Mutations in a minibinder against a DUF3881 family protein

The target was a DUF3881 family protein from Desulfurobacteriaceae.

Target sequence: MDDSFSILELDKKELCSLAEERGQEIEIAHYVFDDLLDSQEKLICKRFEADEDFSIFSYFLQKESRSIFPKKEEKSLGCYIAYKNGVVYTFEDFNFKIQSLEEFTLLVEAVEIATGNTFFFELCNLCELPERLSSEHIVHLSLYSKEVRKLEPLIHFDQIADEHKEILKLAVKNNDKAIEKLERDLGERETQRLIDEFKSKPEEIFDTYIFSRSNNYSVVGVVTFFKKVTFESRELFSINIIAEDMELNVLTPVYLDLTDGDRIFVNGKMFGIVNI

Starting binder: DDDDDEDDFYAGGLRLSVKKRRNGVWTFDLFIGDDEYFQFMKRRRDDDDFSDDELDELRAIVERLARFHHRHGGDDLDALFELFQRQMPLFFFR

Here is the predicted structure of the unmutated complex.
Amino acid sequence: MDDSFSILELDKKELCSLAEERGQEIEIAHYVFDDLLDSQEKLICKRFEADEDFSIFSYFLQKESRSIFPKKEEKSLGCYIAYKNGVVYTFEDFNFKIQSLEEFTLLVEAVEIATGNTFFFELCNLCELPERLSSEHIVHLSLYSKEVRKLEPLIHFDQIADEHKEILKLAVKNNDKAIEKLERDLGERETQRLIDEFKSKPEEIFDTYIFSRSNNYSVVGVVTFFKKVTFESRELFSINIIAEDMELNVLTPVYLDLTDGDRIFVNGKMFGIVNI
Amino acid sequence: DDDDDEDDFYAGGLRLSVKKRRNGVWTFDLFIGDDEYFQFMKRRRDDDDFSDDELDELRAIVERLARFHHRHGGDDLDALFELFQRQMPLFFFR
Repeated sequence: MDDSFSILELDKKELCSLAEERGQEIEIAHYVFDDLLDSQEKLICKRFEADEDFSIFSYFLQKESRSIFPKKEEKSLGCYIAYKNGVVYTFEDFNFKIQSLEEFTLLVEAVEIATGNTFFFELCNLCELPERLSSEHIVHLSLYSKEVRKLEPLIHFDQIADEHKEILKLAVKNNDKAIEKLERDLGERETQRLIDEFKSKPEEIFDTYIFSRSNNYSVVGVVTFFKKVTFESRELFSINIIAEDMELNVLTPVYLDLTDGDRIFVNGKMFGIVNI
Repeated sequence: DDDDDEDDFYAGGLRLSVKKRRNGVWTFDLFIGDDEYFQFMKRRRDDDDFSDDELDELRAIVERLARFHHRHGGDDLDALFELFQRQMPLFFFR
């Protein structure tokens, strides 16, 4: 149910109407949709350049009428708002995961060439891909999220005294003697905090991490750059983070009082816009 | 050194694929049948290959995930993903 507009707290009806009314019709050349369409059906995309930072892509199924009054019947399939200033990646091995027109989700799996890592994202302007794909394509990715928060500084495991590191490993596994030793040395409160931290809360254990399920990502990263982005009198925030040596862009309507180097938690959906 | 430095662990229709990427980051892909997988990405501090004990623990994690998945009839993927997110940190704390 969460789409690109709802995550960013934008008015989907208003903005998608702009693409429908003022957008440039794009002839779809990529045959990824051929198996999904009947012979009388045509997929149409309208692109609206909303401003320098955002484009809107609205997708329609068009069916030709056979009446003596020729008209085209159009059914809205889906609509995306694309942020153009996400982190740039080069991808190969595109695999399109579009299963039906009823649940219109332009899901793509692709391999980032520098690392070999697989990314999942919804490709907002899939309609603009050429009929014959290149071996590589450049995509701007952003993780859209309304679930972001600033994290407290983490005590790194290597800041724990060496004599306590091995004991803590045993205490996490419920070794009573190890727990008692830590309690004697650190006190009960700090001992319980350390055990809980390492048992159950990845955002409290690791400096950074990346978990994903399809194009849904849960990430802890370190802020390297952030800025405010104003769109249609709304304030959004573009936040670049590094997690596991990967740079990611986060786009969110949520204000955080950030400083470079802060750790943040993000849970959101990955969206992309491919360069033509 | 093998470009397919990958270990697979199977239990109850689940497959955990563990691979070291070119940048030294490990990926842990939990495949759930044909349609879905979860991913965890983390750099190891020491950049060493996993020991036999660590491989045994990964196998045990997959078995635990599979038992949970079957107990919930195979249709609560949100809960399975939450369990995956809890199990992987414990493995890395060794």

Nothing was measured in a lab: every structure and effect described here came from computational prediction.

1. The first mutant carried Arg21Asn, on the binder's second strand, where arginine had hydrogen-bonded to target Asn117. Predicted binding was stronger, and this became the running best. Asparagine kept that bond and added one to target Asp245. Its short amide, both a donor and an acceptor, probably suited bridging the two.

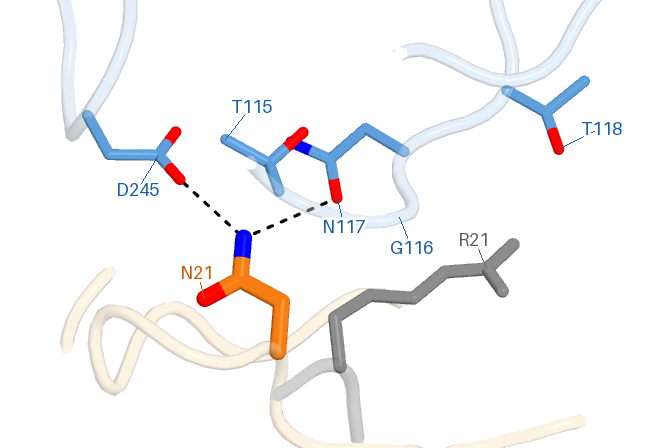
Arg21Asn near target Asn117 and Asp245, with the old side chain gray, the new one orange and target residues blue. In every panel, a dashed line is a polar contact in that particular model; the text goes by what most predictions agree on, which may be fewer bonds.

2. Met41Leu, on the binder's fourth strand, replaced a methionine lying against target Asn117 and Ile210. It was predicted to be neutral and was not kept. Leucine lost both side-chain contacts but preserved the backbone hydrogen bond to Ile210, suggesting that strand pairing mattered more here than packing.

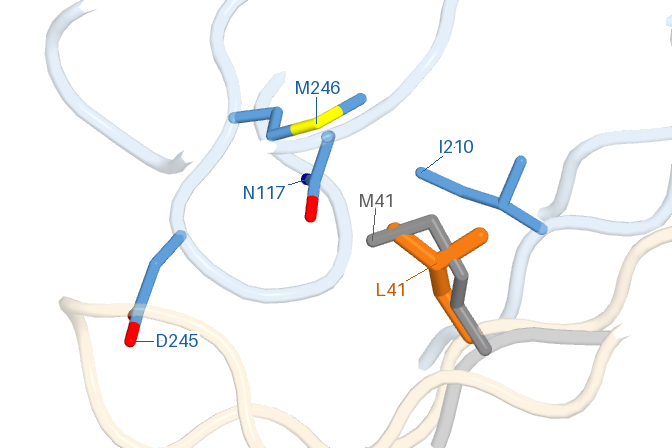
Met41Leu with target Asn117, Ile210 and Met246.

3. On the same strand, Phe38Leu removed a ring resting on target Arg213. Computed binding went down, so phenylalanine stayed. Leucine still touched Arg213, but binder Phe81 lost contact with target Ser212. An aromatic face may have suited the arginine's flat, charged group better than an aliphatic branch.

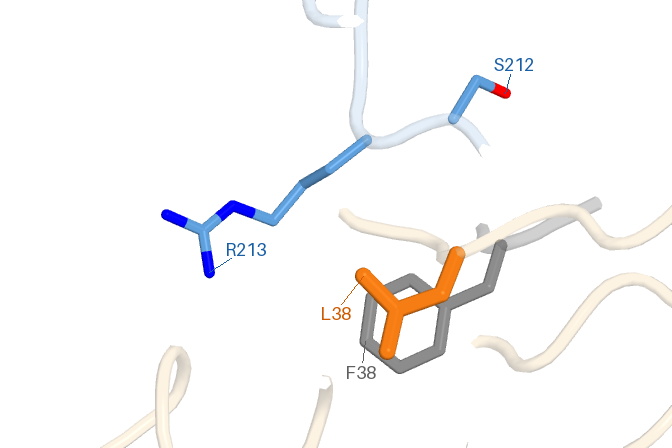
Phe38Leu beside target Ser212 and Arg213.

4. Asn21Asp put an acid in place of the amide bridging target Asn117 and Asp245. The mutation was predicted to be deleterious and was dropped. Aspartate held Asn117 and touched target Thr115, but lost Asp245. It could not donate that hydrogen bond, and the two negative charges probably repelled each other.

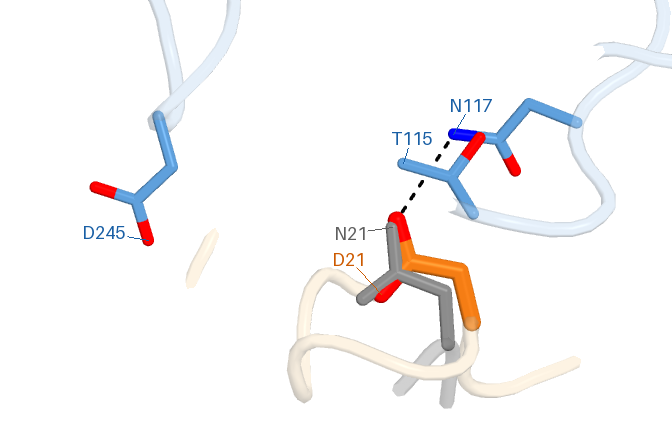
Asn21Asp with target Thr115, Asn117 and Asp245.

5. This mutant combined Phe84Leu, Gln85Val, Arg86Pro and Leu90Gln in the binder's second helix. Phe84 and Gln85 had leaned on target Phe211, while Arg86 and Leu90 had only grazed target Ser200 and Phe198, respectively. Predicted binding was far weaker, and all four were discarded. Val85 touched target Pro202 and Phe211, and Gln90 hydrogen-bonded to target Lys169 and Lys173, but Leu84 and binder Met88 came away from Phe211. Proline, which made no lasting contact, may have distorted the helix, though no mutation was tested alone.

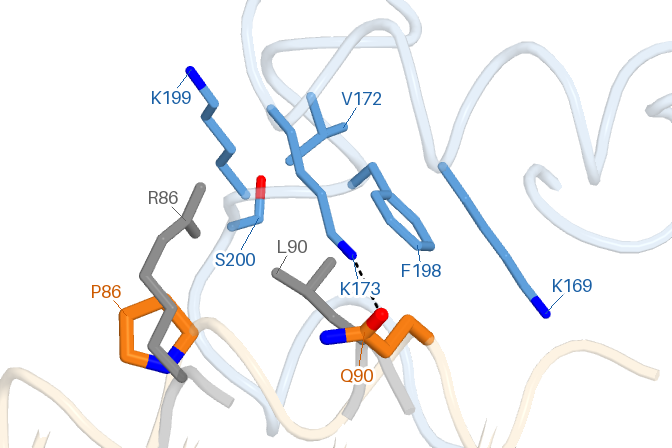
Leu90Gln and Arg86Pro with target Lys169, Lys173, Phe198 and Ser200.

6. Next came Asn23Lys, Lys42Glu, Gln85Arg and Met88Gln. In the binder, loop residue Asn23 had hydrogen-bonded to target Asp245, strand residue Lys42 had formed salt bridges with target Asp207 and Glu244, and the other two had touched target Phe211. Computed binding fell sharply, leaving the running best unchanged. The binder shifted position. Arg85 and Gln88 still met Phe211, but Lys23 moved to target Thr115 and Glu42 lost both bridges. Reversing a charge beside two acids was a plausible cause, inseparable from the other changes.

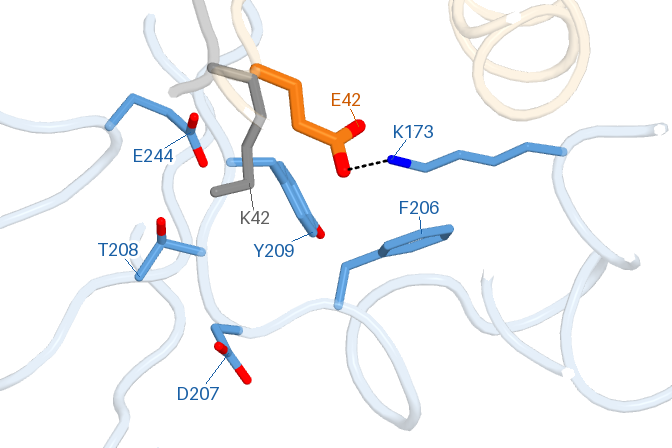
Lys42Glu with target Phe206, Asp207, Tyr209 and Glu244.

7. Met41Ile, Gln87Glu, Pro89Leu and Phe93Leu were made together. Met41 had touched target Asn117 and Ile210, and Gln87 had no steady partner. In the second helix, Pro89 had met target Pro202, Phe206 and Phe211; just beyond it, Phe93 had sat against target Phe157, Leu168, Lys169 and Phe198. The set was predicted to be beneficial, and all four entered the running best. Both leucines kept their predecessors' partners, with Leu89 adding target Tyr209 and Leu93 adding Phe206. Ile41 retained the strand pairing, and Glu87 brushed target Lys173. Fuller coverage of this largely hydrophobic surface may have helped, but no single mutation could be credited.

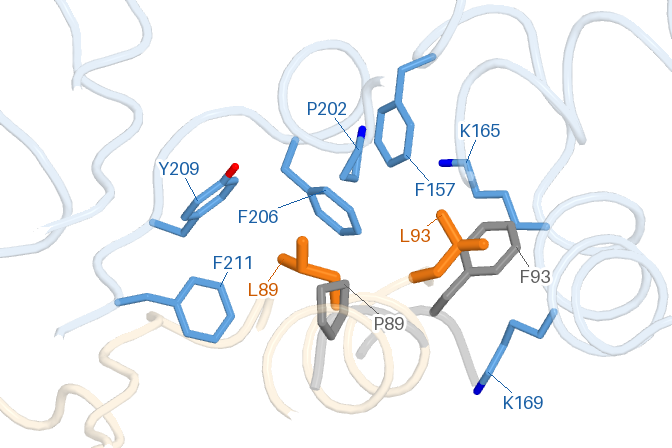
Phe93Leu and Pro89Leu with target Phe157, Pro202, Phe206, Tyr209 and Phe211.

8. Leu77Glu altered a second-helix residue in faint contact with target Arg213. Computed binding held level, and leucine was retained. Position 77 gained a backbone hydrogen bond to Arg213 while binder Glu36 lost its salt bridge there, perhaps an even exchange.

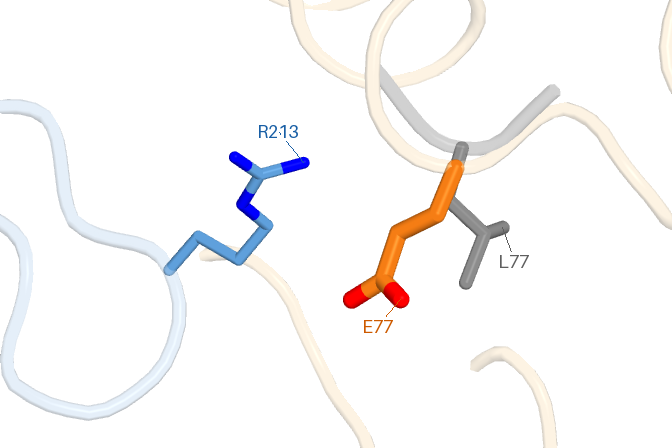
Leu77Glu beside target Arg213.

9. In the binder's first helix, Arg64Asp replaced a positive charge close to target Lys173. It was predicted to be harmless but was not adopted. Aspartate removed the like-charge pairing yet scarcely reached the lysine, so neither residue seemed to matter much.

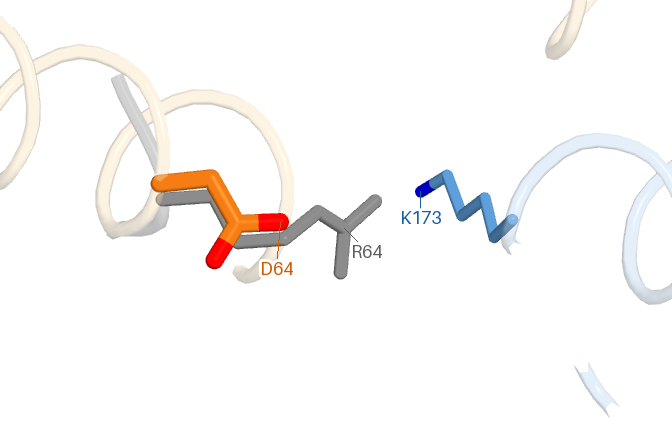
Arg64Asp near target Lys173.

10. This mutant brought together Asn21Arg, Phe40Met, Ile41Met and Leu89Ala. Asn21 had bridged target Asn117 and Asp245, Phe40 had touched target Phe211, Ile41 had met target Asn117 and Glu244, and Leu89 had covered target Pro202, Phe206, Tyr209 and Phe211. The combination was predicted to be very harmful and was rejected. Both methionines still packed against the target, but Arg21 lost both hydrogen bonds, the neighboring binder loop loosened, and Ala89 no longer reached Tyr209 or Phe211. Undoing the first mutant's gain and shrinking a hydrophobic side chain probably both contributed.

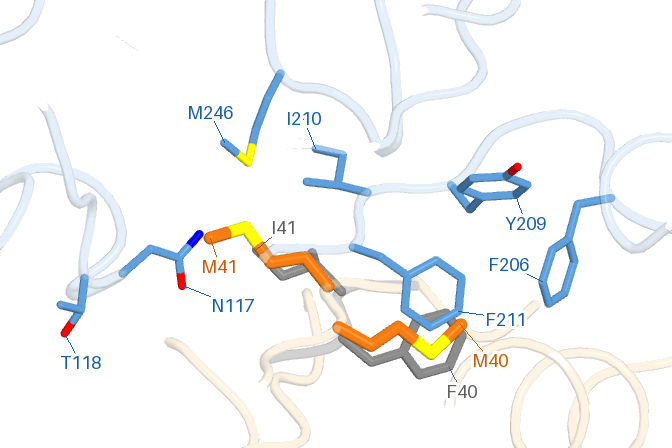
Ile41Met and Phe40Met with target Asn117, Phe206, Ile210 and Phe211.

11. Phe92Tyr added a hydroxyl to a second-helix ring that skimmed target Phe206. Predicted binding was about the same, and the running best stood. Tyrosine touched Phe206 just as lightly, its hydroxyl apparently finding no target partner.

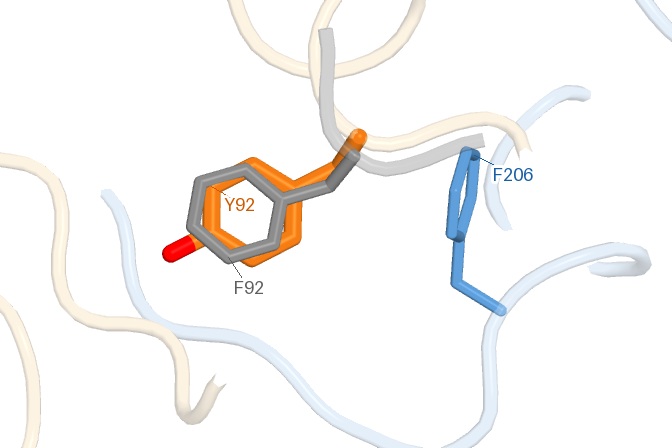
Phe92Tyr beside target Phe206.

12. Ala60Asp changed a first-helix residue with no consistent target contact. The effect was predicted to be neutral, so alanine remained. Aspartate made no lasting contact either, probably being too far away.

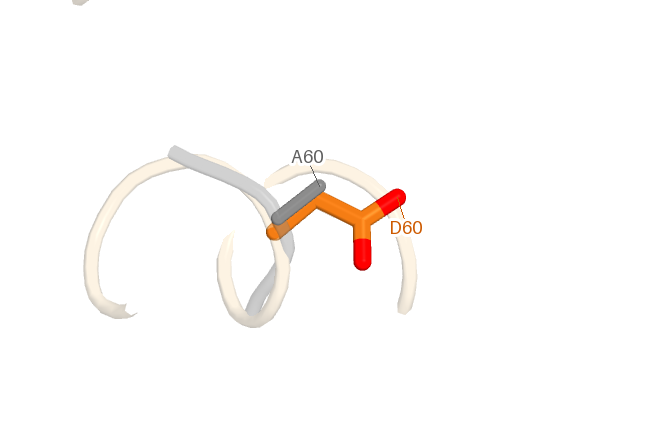
Ala60Asp, with no target residue close enough to draw.

13. Glu87Asp shortened the acid that brushed target Lys173. Computed binding hardly moved, and glutamate stayed. Aspartate lost that faint contact, suggesting that it had contributed little.

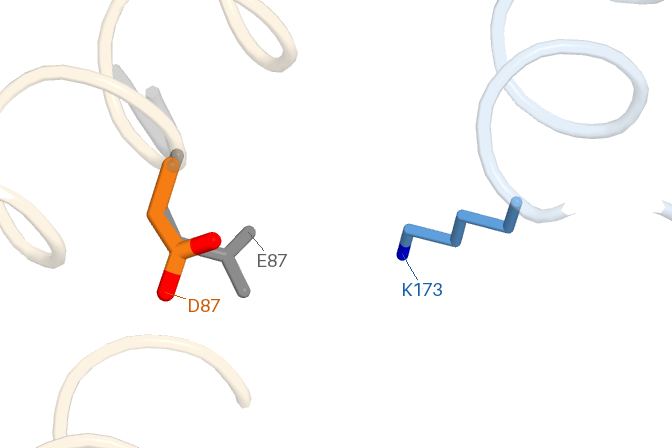
Glu87Asp near target Lys173.

14. Glu36Val, Tyr37Ser, Ile41Gln and Phe81Tyr came next. On the fourth strand, Glu36 had formed a salt bridge with target Arg213, Tyr37 had engaged target Glu109 and Phe120, and Ile41 had touched target Asn117 and Glu244. Helix residue Phe81 had covered target Phe211, Ser212 and Arg213. Together they were predicted to be neutral, and none was kept. Val36 and Ser37 made only glancing contacts, and binder Asn21 and Asn23 let go of target Asp245. New hydrogen bonds, including Gln41 to Asn117 and Tyr81 to the Ser212 backbone, may have compensated.

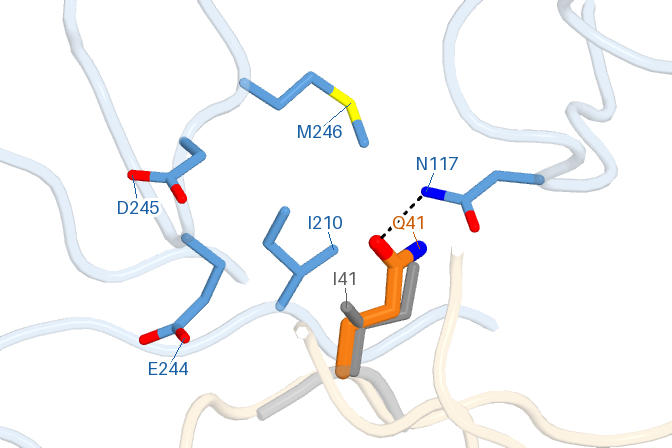
Ile41Gln with target Asn117, Ile210 and Glu244.

15. This mutant combined Arg22Ile, Val25Tyr, Phe38Tyr and Arg43Gln. Binder loop residue Arg22 had made a salt bridge to target Glu92 and hydrogen bonds to the backbone of target Ile113 and Thr115. Val25 had touched target Asp245, Phe38 had rested on target Arg213, and Arg43's backbone had bonded to target Glu244. Predicted binding was weaker, and the set was left behind. Tyr38 kept its contact and Gln43 added a bond to Asp245, but Ile22 disengaged, Tyr25 made only light contacts, and binder Asn21 and Asn23 lost Asp245. Losing the arginine's polar network was a likely, though unisolated, cause.

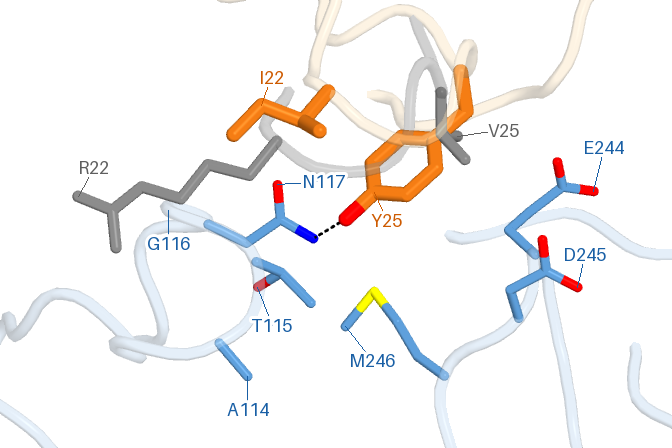
Arg22Ile and Val25Tyr with target Thr115, Gly116, Asn117 and Asp245.

16. Phe81Tyr, now alone, modified the ring covering target Phe211, Ser212 and Arg213. Computed binding was essentially unchanged, and phenylalanine was retained. Tyrosine preserved those contacts and hydrogen-bonded to the Ser212 backbone, while binder Arg45 lost its salt bridge to target Asp162. The extra hydrogen bond brought no evident net gain.

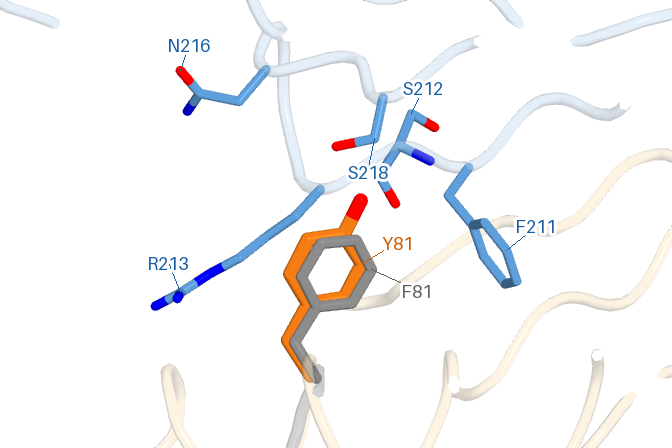
Phe81Tyr with target Phe211, Ser212 and Arg213.

The best design overall was the seventh mutant, carrying Arg21Asn, Met41Ile, Gln87Glu, Pro89Leu and Phe93Leu. Its predicted binding was far stronger than the starting binder's, and its interface was modelled with confidence.

Final binder: DDDDDEDDFYAGGLRLSVKKNRNGVWTFDLFIGDDEYFQFIKRRRDDDDFSDDELDELRAIVERLARFHHRHGGDDLDALFELFQREMLLFFLR

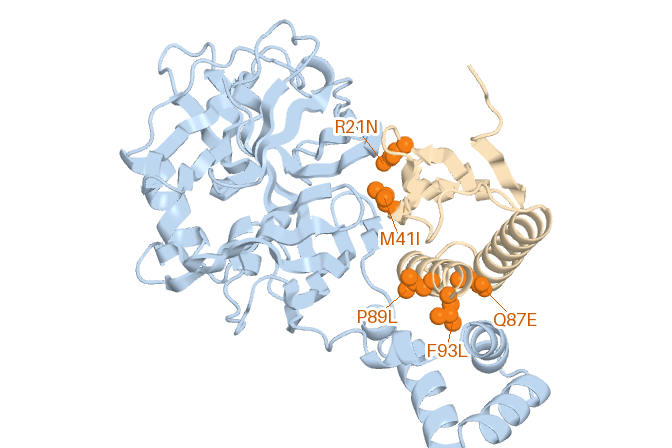
The final complex, with the target pale blue, the binder pale orange and side chains that differ from the start as orange spheres.

The predictions favored a binder whose backbone at positions 39 and 41 paired with target Ser212 and Ile210, with some freedom in side chain 41. They favored asparagine at 21, between target Asn117 and Asp245, and an aromatic ring at 38 against target Arg213. Evidence from combined mutations also pointed to hydrophobic side chains at 40, 84, 88 and 89 around target Phe211, leucine at 93 near target Phe157 and Phe198, and positive charges at 22 and 42 facing target acids. Binder positions 60, 64, 77, 87 and 92 tolerated the substitutions tried, as did 81 with its ring preserved. The predictions argued against aspartate or arginine at 21 and leucine at 38 and, less certainly, against an acid at 42, isoleucine at 22, proline at 86 and alanine at 89.